# A nanobody against the small subunit of molybdopterin converting factor

The target, the small subunit of molybdopterin converting factor from Campylobacterota: MYIILNAFSFLREKLAQKGIPYLDAQWMIDDKTRVVDLIDSLGLKQSDVEAVFLNHTVSSKETLLKEGDRVALLPPGTPGSYRLLSGLKEEH

The starting binder, a 116-residue nanobody (VHH): QLQLVESGGGLVQAGGSLRLSCTASGSTFLMGWFRQGPGKEREFVAYIMTKLGMMYYADSVKGRFTISRDNAKNTLYLQMNSLKSEDTAVYYCAAYPGSNSTTPVWGKGTRVTVSS

Modelled complex:
């Protein structure tokens, strides 16, 4: 299935160092892939990603990805008010 | 030391198919195919992540080429279908050995010629 990956802030530099596309990048993935599995497969630590958006909505790393999902990965340092509203901090 | 050995190149008629192989001698994090046509710069073709088999394709090959990997044989494949003359190139296997690697290891290339 296809998903569209966007990474932000210092995650862009980490992925760019490996030549990994991160800007509206259409990746083909297996069914039953969770966001946590995607992060690991990209070679990122779970602590590198504090917030996840699926289709512009804050989501948990445990969420199963679906065909056509737009995935945004944000590192620590997201604006504080937004983080409080999200209520989703992952400690990895 | 990670080494990559490609095979499967050859001469094929337009509309035909070829399958390229690349065997890696060690662990990989990310593997892929690049190509260099006559008088052109090397261009990206496809990537596959060793974990979960996540795949990414260049727009020019989407729907025609399929990247895959056999974990047991540590072998990367590129299935090329509906070949066109513009696909004529030397095809290179590339791999990043680990998630912290910033420089890929390259194979020596395998030549694909598509005749009309």
């Amino acid at each position: 299935m296809y998903i569209i990956l966007n990474a932000f802030s210092f995650l862009r530099e980490k992925l760019a160092q490996k030549g990994i596309p991160y800007l509206d990048a259409q990746w083909m993935i297996d069914d039953k892939t969770r966001v946590v599995d995607l992060i690991d497969s990209l070679g990122l630590k779970q602590s590198d990603v504090e917030a996840v958006f699926l289709n512009h909505t804050v989501s948990s790393k445990e969420t199963l990805l679906k065909e056509g999902d737009r995935v945004a990965l944000l590192p620590p340092g997201t604006p504080g008010s937004y983080r409080l509203l999200s209520g989703l901090k992952e400690e990895h | 030391q990670l080494q990559l050995v490609e095979s499967g190149g050859g001469l094929v008629q337009a509309g035909g198919s070829l399958r390229l192989s690349c065997t890696a001698s060690g662990s990989t994090f990310l593997m892929g195919w690049f190509r260099q046509g006559p008088g052109k710069e090397r261009e990206f073709v496809a990537y596959i992540m060793t974990k979960l088999g996540m795949m990414y394709y260049a727009d020019s090959v989407k729907g025609r080429f399929t990247i895959s990997r056999d974990n047991a044989k540590n072998t990367l494949y590129l299935q090329m279908n509906s070949l066109k003359s513009e696909d004529t190139a030397v095809y290179y296997c590339a791999a990043y050995p680990g998630s912290n690697s910033t420089t890929p290891v390259w194979g020596k290339g395998t030549r694909v010629t598509v005749s009309s």

The site on the target ran from helical Gln17 and Lys18, through a loop of Gly19, Ile20 and Pro21, into a strand spanning Ala25 to Ile29. It also took in the strand residue Tyr2, a helix bearing Asp37, Leu38, Asp40, Ser41 and Leu42, and Gly43 just beyond. Numbering is sequential along each chain and follows no antibody scheme.

Every structure and binding effect described here was computed, not measured. At each step a script made one or two swaps in the current lead, the best design up to that point.

## Along the target's helix, loop and strand

Step 1 was Lys51→His, and the variant was predicted to bind far less avidly than the starting design. The binder's Lys51 had lain against target Asp40 and formed a salt bridge with it. Histidine is shorter and mostly uncharged, so it probably could not maintain that pairing, though the variant could not be placed reliably enough to tell.

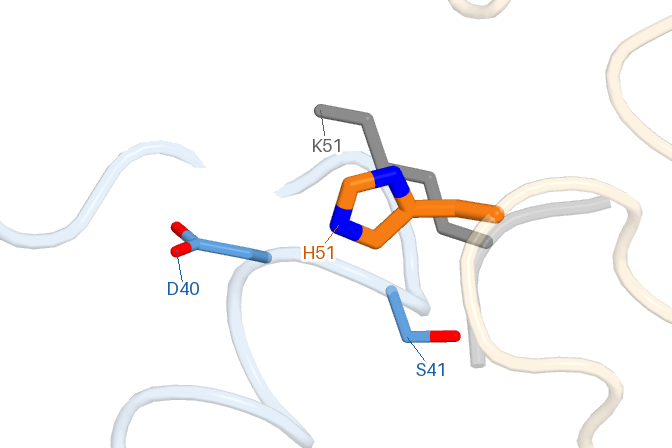
Lys51→His beside target Asp40 and Ser41, with the old side chain gray, the new one orange and the target's residues blue. Throughout, dashed lines are the polar contacts of just the one model drawn; the discussion ignores those that don't recur across predictions.

With Phe29→Leu in step 2, predicted binding went down sharply. The binder's phenyl ring had covered target Lys18, Ile20, Leu42 and Gly43, and no convincing complex emerged without it. Leucine is also hydrophobic, which suggested that this patch needed the size or flat face of the ring as well.

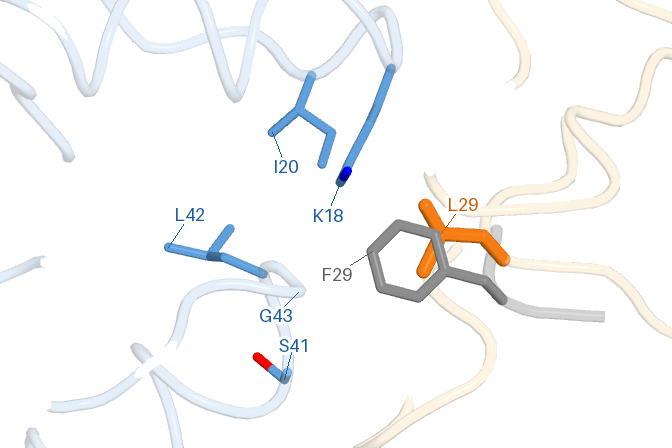
Phe29→Leu among target Lys18, Ile20, Leu42 and Gly43.

With Met55→Phe in place for step 3, the nanobody was expected to bind much worse. Its Met55 had rested against target Met28, with a hydrogen bond joining their backbones. Phenylalanine offers the same backbone groups, so its rigid ring may have been hard to accommodate beside the strand, but the model was too uncertain to confirm this.

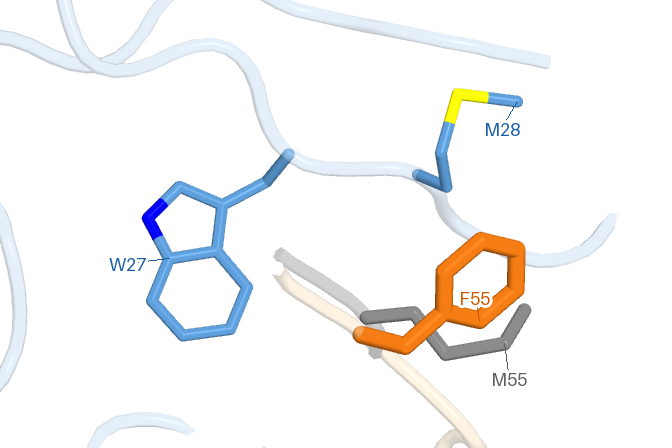
Met55→Phe next to target Trp27 and Met28.

After Met49→Asn in step 4, modelled binding was far looser. The binder's methionine had reached a hydrophobic cluster formed by target Ile20, Trp27 and Leu42. Burying a short polar amide there would cost hydrogen bonds to water, a likely reason why the variant found no well-defined position.

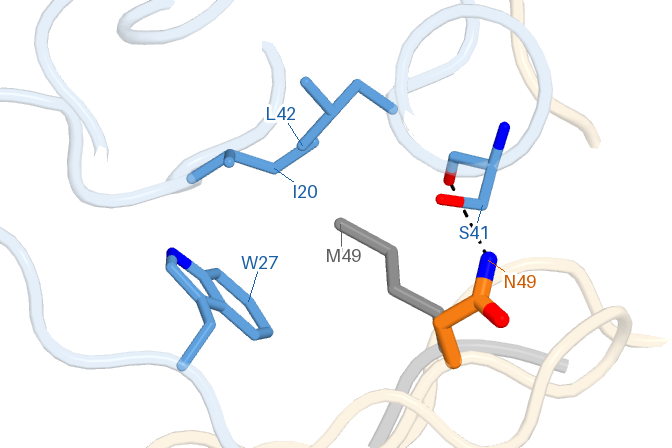
Met49→Asn facing target Ile20, Trp27, Ser41 and Leu42.

Step 5 tried Leu30→Gly, and the current lead remained by far the better predicted binder. The nanobody's Leu30 had only grazed target Lys18 and Ile20, so its contacts did not explain why the docking became unreliable. Glycine may have loosened the binder loop that presented neighbouring Phe29.

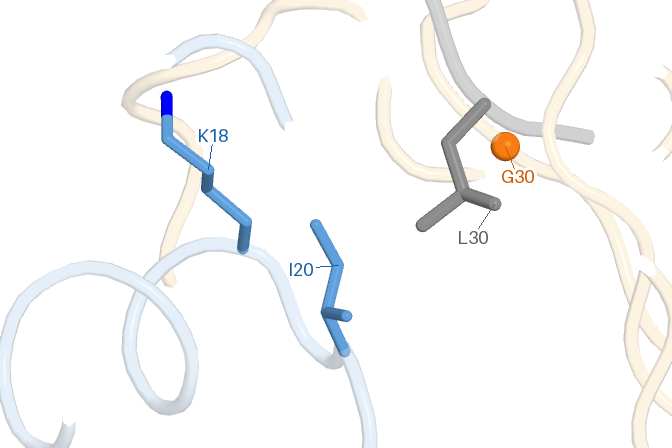
Leu30→Gly near target Lys18 and Ile20.

In step 6, Phe29→Asn severely impaired computed binding. A small polar group replaced the ring that had spanned target Lys18, Ile20, Leu42 and Gly43, and the complex was left unresolved. Taken with the leucine result, this pointed to a need for a broad nonpolar surface at binder position 29.

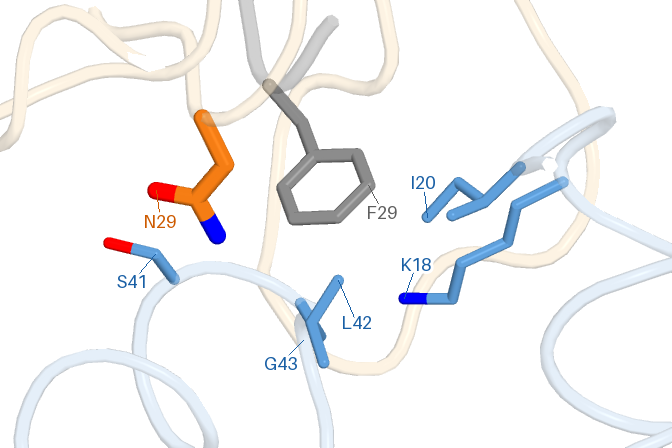
Phe29→Asn among target Lys18, Ile20, Leu42 and Gly43.

Step 7 paired Met54→Trp with Tyr96→Gln, and the variant was predicted to bind much less avidly than the current lead. The binder's Met54 had nestled among target Trp27, Ile29 and Leu38, while its Tyr96 had leaned on target Lys18 and hydrogen-bonded to that residue's backbone. An indole could have crowded the first spot, and glutamine gave up ring packing at the second. With both changed and no trustworthy structure, neither could be singled out.

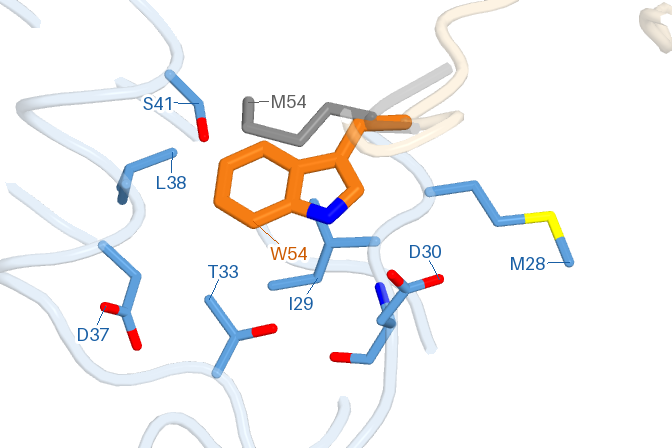
Met54→Trp with target Met28, Ile29, Asp37, Leu38 and Ser41 among the surrounding residues.

When step 8 made Met54→Leu and Met55→Thr together, predicted binding fell steeply. Between them, the binder's methionines had engaged the target strand from Trp27 to Ile29, along with target Leu38. Both replacements are shorter and branched, and may have followed that surface less well. The variant's placement was uncertain, and the two effects could not be separated.

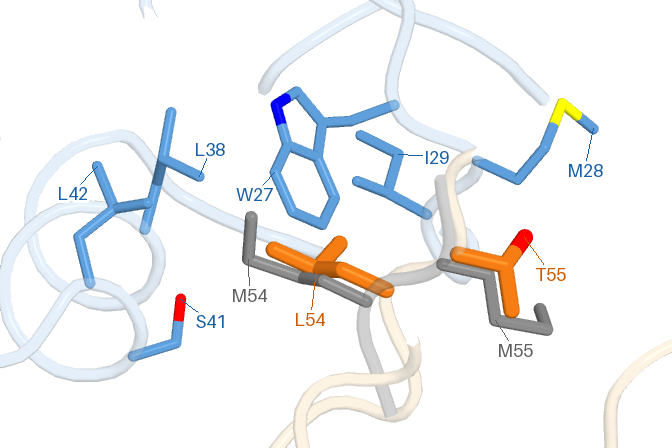
Met54→Leu and Met55→Thr against target Trp27, Met28, Ile29 and Leu38.

## The rim around target Asp40 and Lys18

Carrying Lys51→Asn and Gly53→Val in step 9, the nanobody was expected to bind worse. Its Asn51 merely brushed target Asp40 and Ser41, and the salt bridge was gone. Its Val53 made a backbone-to-backbone hydrogen bond with target Asp30, where glycine had only skimmed target Met28. A complex could therefore still be modelled without the lysine, but the new bond apparently did not repay what the pair of swaps cost.

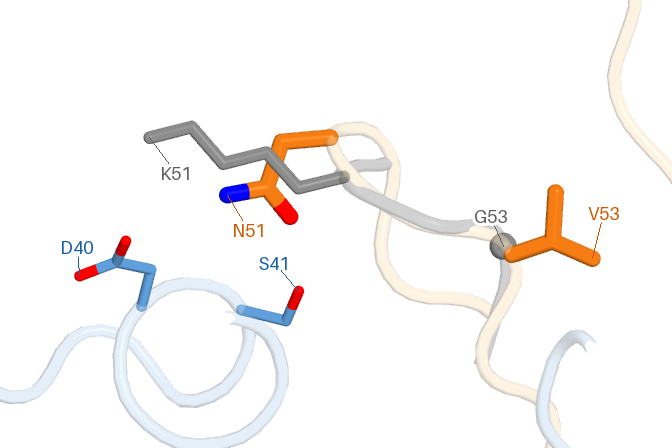
Lys51→Asn and Gly53→Val with target Asp40 and Ser41.

After Tyr47→Val in step 10, the computed binding was much weaker. The binder's tyrosine had lain against target Pro21, a familiar and favorable pairing of an aromatic ring with proline. Valine probably could not reach as far, and no dependable arrangement of the two proteins was found.

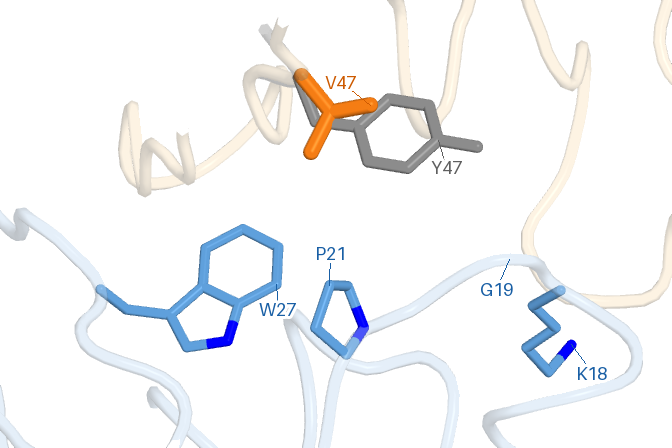
Tyr47→Val near target Lys18, Gly19, Pro21 and Trp27.

Step 11 introduced Leu52→His, and the variant outperformed the current lead in predicted binding. Histidine sat against target Asp37 and Ser41 just as leucine had, while the binder's Met54 gained a contact with target Ser41. This part of the helix is polar and acidic, so a ring able to form hydrogen bonds plausibly suited it better than a hydrocarbon. His52 was carried forward.

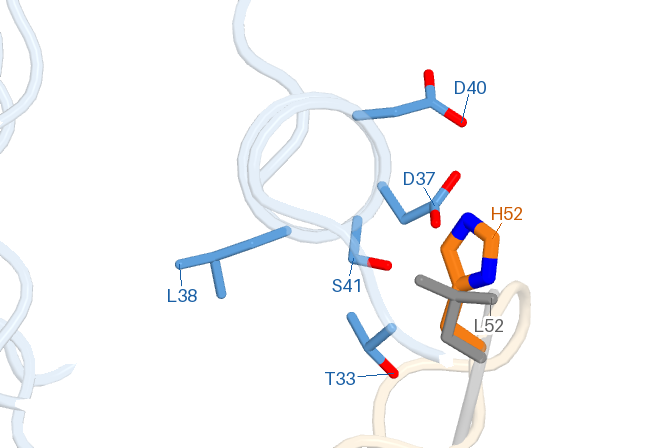
Leu52→His beside target Asp37, Leu38, Asp40 and Ser41.

Swapped into that lead in step 12, Tyr96→Leu and Gly98→Asp boosted predicted binding. The binder's Leu96 still lay against target Lys18, although the tyrosine's hydrogen bond was lost. Its Asp98 made no lasting target contact, where glycine had just reached Lys18.

The neighbouring contacts shifted too. The binder's Tyr47 moved its hydrogen bond from the backbone of target Lys18 to that of Gly19. Relative to the previous lead, binder Phe29 traded target Lys18 for Ile20, binder Leu30 let go of that isoleucine, and binder Met54 added target Leu42. The benefit may have come from this resettling, and it could not be assigned to either swap alone. Both were kept in the current lead.

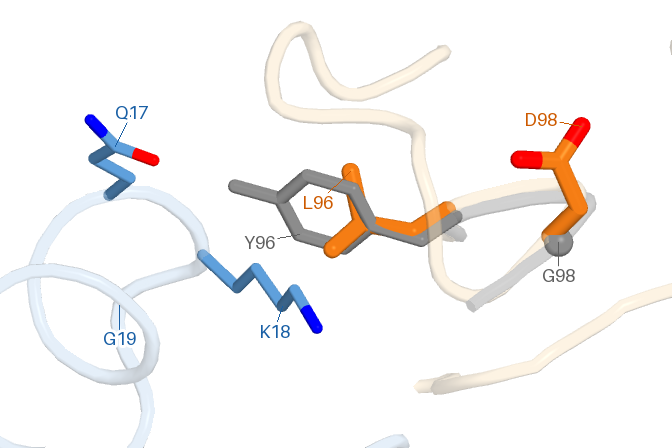
Tyr96→Leu and Gly98→Asp near target Gln17, Lys18 and Gly19.

The Leu96→Gln variant of step 13 was predicted to bind less avidly than the current lead. Glutamine made a hydrogen bond to the backbone of target Lys18 but gave up the packing against that residue. Binder Tyr47 also lost its packing against target Gly19, as did binder Met54 against target Leu42. Nonpolar contact with the lysine, which both tyrosine and leucine could supply, seemed to be worth more here than the hydrogen bond.

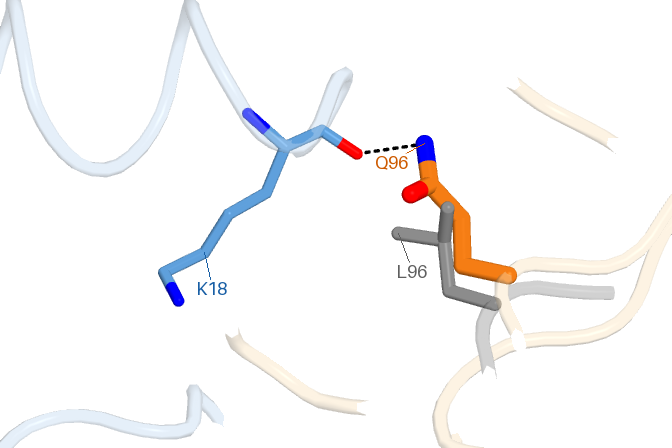
Leu96→Gln beside target Lys18.

## Around target Trp27 and out to Gln17

With Met54→Asp in step 14, modelled binding dropped heavily. In the current lead, Met54 lay between the target's strand and helix, touching Trp27, Ile29, Leu38, Ser41 and Leu42. The variant could not be docked with any certainty, probably because a short, charged side chain would fill this largely hydrophobic pocket poorly and be costly to strip of water.

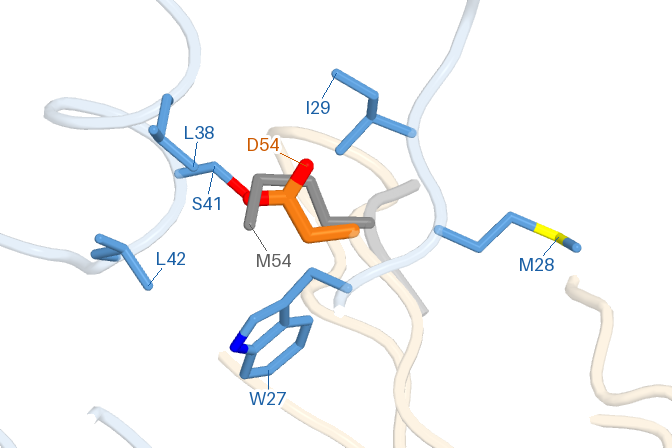
Met54→Asp, with the variant laid onto the earlier design's pose, among target Trp27, Ile29, Leu38, Ser41 and Leu42.

With Phe29→Thr and Tyr56→Phe in place for step 15, the nanobody was expected to bind far worse. Its Phe29 had covered target Ile20, Leu42 and Gly43, and its Tyr56 had lain across target Pro21, Ala25, Gln26 and Trp27. No clear binding mode remained. The earlier swaps at position 29 made threonine the likelier cause, but a cost from removing the tyrosine's hydroxyl could not be excluded.

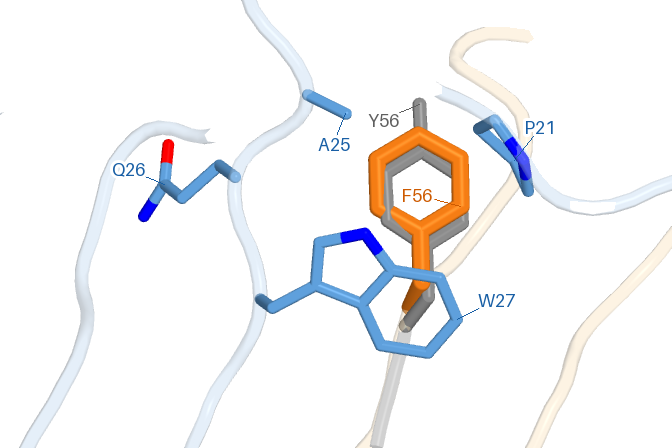
Tyr56→Phe against target Pro21, Ala25, Gln26 and Trp27.

After Ser101→Gln in step 16, the nanobody was predicted to bind about as before. Either side chain made only glancing contact with target Lys18, consistent with a peripheral position that had room for a longer polar residue. The current lead kept its serine.

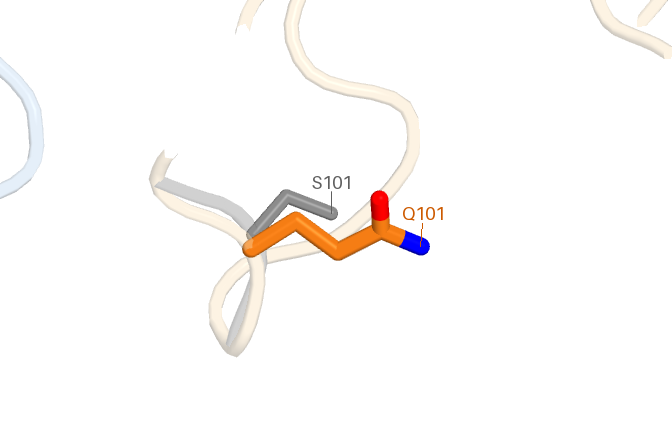
Ser101→Gln, with no target residue close enough to be drawn.

Step 17 combined Met54→Leu with Thr102→Pro, leaving the current lead much the better predicted binder. The nanobody's Leu54 retained target Trp27, Ile29, Leu38 and Ser41 but missed Leu42, and its Pro102 scarcely reached target Gln17, against which threonine had rested. Binder Phe29 and Lys51 gained packing against target Lys18 and Ser41, respectively, while binder Tyr47 lost it against target Gly19. Leu54 had now appeared in two large predicted losses, but never alone, and the proline could also have distorted its own loop.

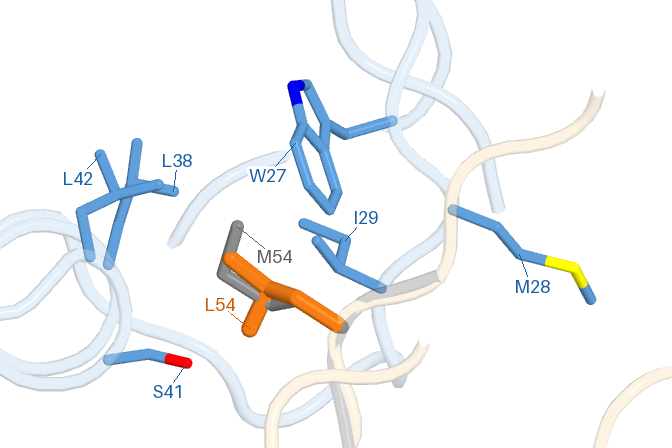
Met54→Leu among target Trp27, Ile29, Leu38, Ser41 and Leu42.

In step 18, Met49→Val and Gly53→Ser greatly impaired computed binding. Binder position 49 exchanged its contact with target Trp27 for one with Ser41, and binder Lys51 lost a backbone hydrogen bond to that same serine. The binder's Ser53 only skirted target Met28 and Asp30. As with asparagine earlier, a shorter residue at 49 may have left the tryptophan poorly covered, although the second swap could have contributed.

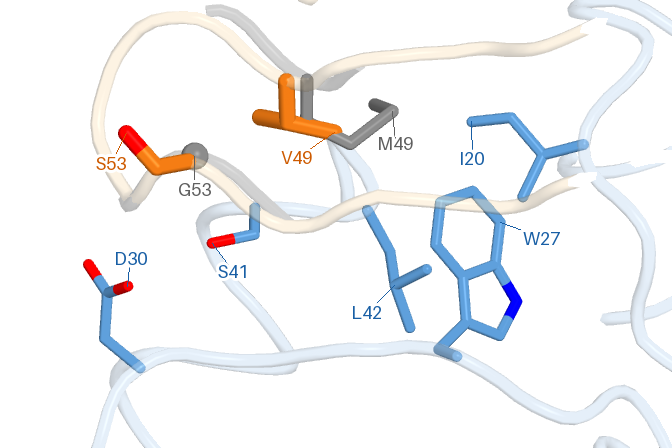
Met49→Val and Gly53→Ser with target Ile20, Trp27, Asp30, Ser41 and Leu42.

Step 19 made Tyr56→Trp and Ser101→Gln, and the variant was predicted to bind far less avidly than the current lead. The glutamine alone had made little difference in the same lead, which implicated the tryptophan. The binder's Tyr56 had fitted against target Pro21, Ala25, Gln26 and Trp27, where a larger ring may have lacked room, though there was no reliable complex to inspect.

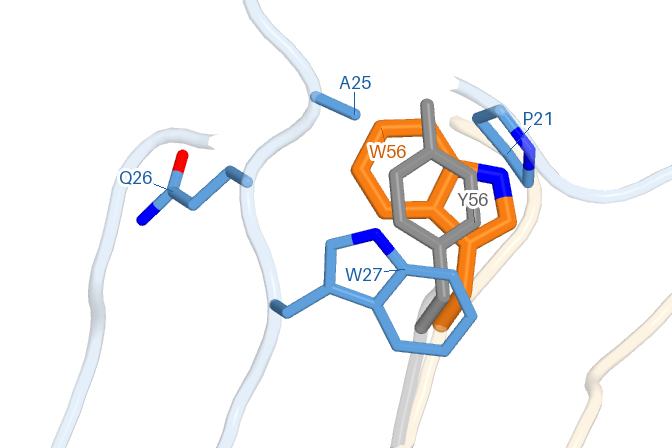
Tyr56→Trp against target Pro21, Ala25, Gln26 and Trp27.

## The interface as a whole

The best design carried Leu52→His, Tyr96→Leu and Gly98→Asp. It was predicted to bind far better than the starting nanobody, and its interface was modelled with confidence.

Its sequence: QLQLVESGGGLVQAGGSLRLSCTASGSTFLMGWFRQGPGKEREFVAYIMTKHGMMYYADSVKGRFTISRDNAKNTLYLQMNSLKSEDTAVYYCAALPDSNSTTPVWGKGTRVTVSS

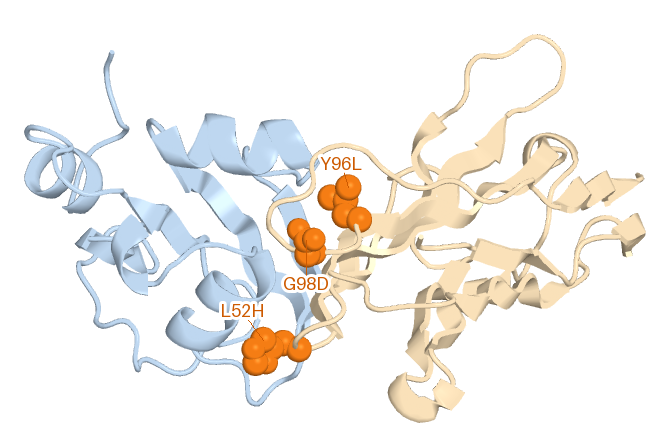
The whole final complex, with the target pale blue, the binder pale orange and the side chains that differ from the start shown as orange spheres.

At the centre of the interface, the predictions favored long, flexible, nonpolar side chains: binder Met54 between the target's strand and helix, Met49 against target Trp27, and Met55 paired backbone to backbone with target Met28. Around them they favored single aromatic rings, with binder Phe29 over target Ile20 and Leu42, and binder Tyr47 and Tyr56 both meeting target Pro21.

At the acidic edge of the target's helix, the preferred binder residues were Lys51, for its salt bridge to target Asp40, and His52, which hydrogen-bonded to the same aspartate in the final model. Target Lys18 was best met by leucine at binder position 96, in the company of Asp98. The binder's Lys62 and Ser99 added hydrogen bonds to target Gln26 and Lys18 but were never varied, and its Thr102, against target Gln17, was never changed alone.

The predictions argued against shrinking the binder's side chains at 29, 47 or 49, placing polar or charged groups on the hydrophobic patch, putting glycine at 30, or introducing bulkier rings at 55 or 56. They favored keeping the central packing and the salt bridge intact and seeking gains at the rim, without trading a nonpolar contact for a hydrogen bond.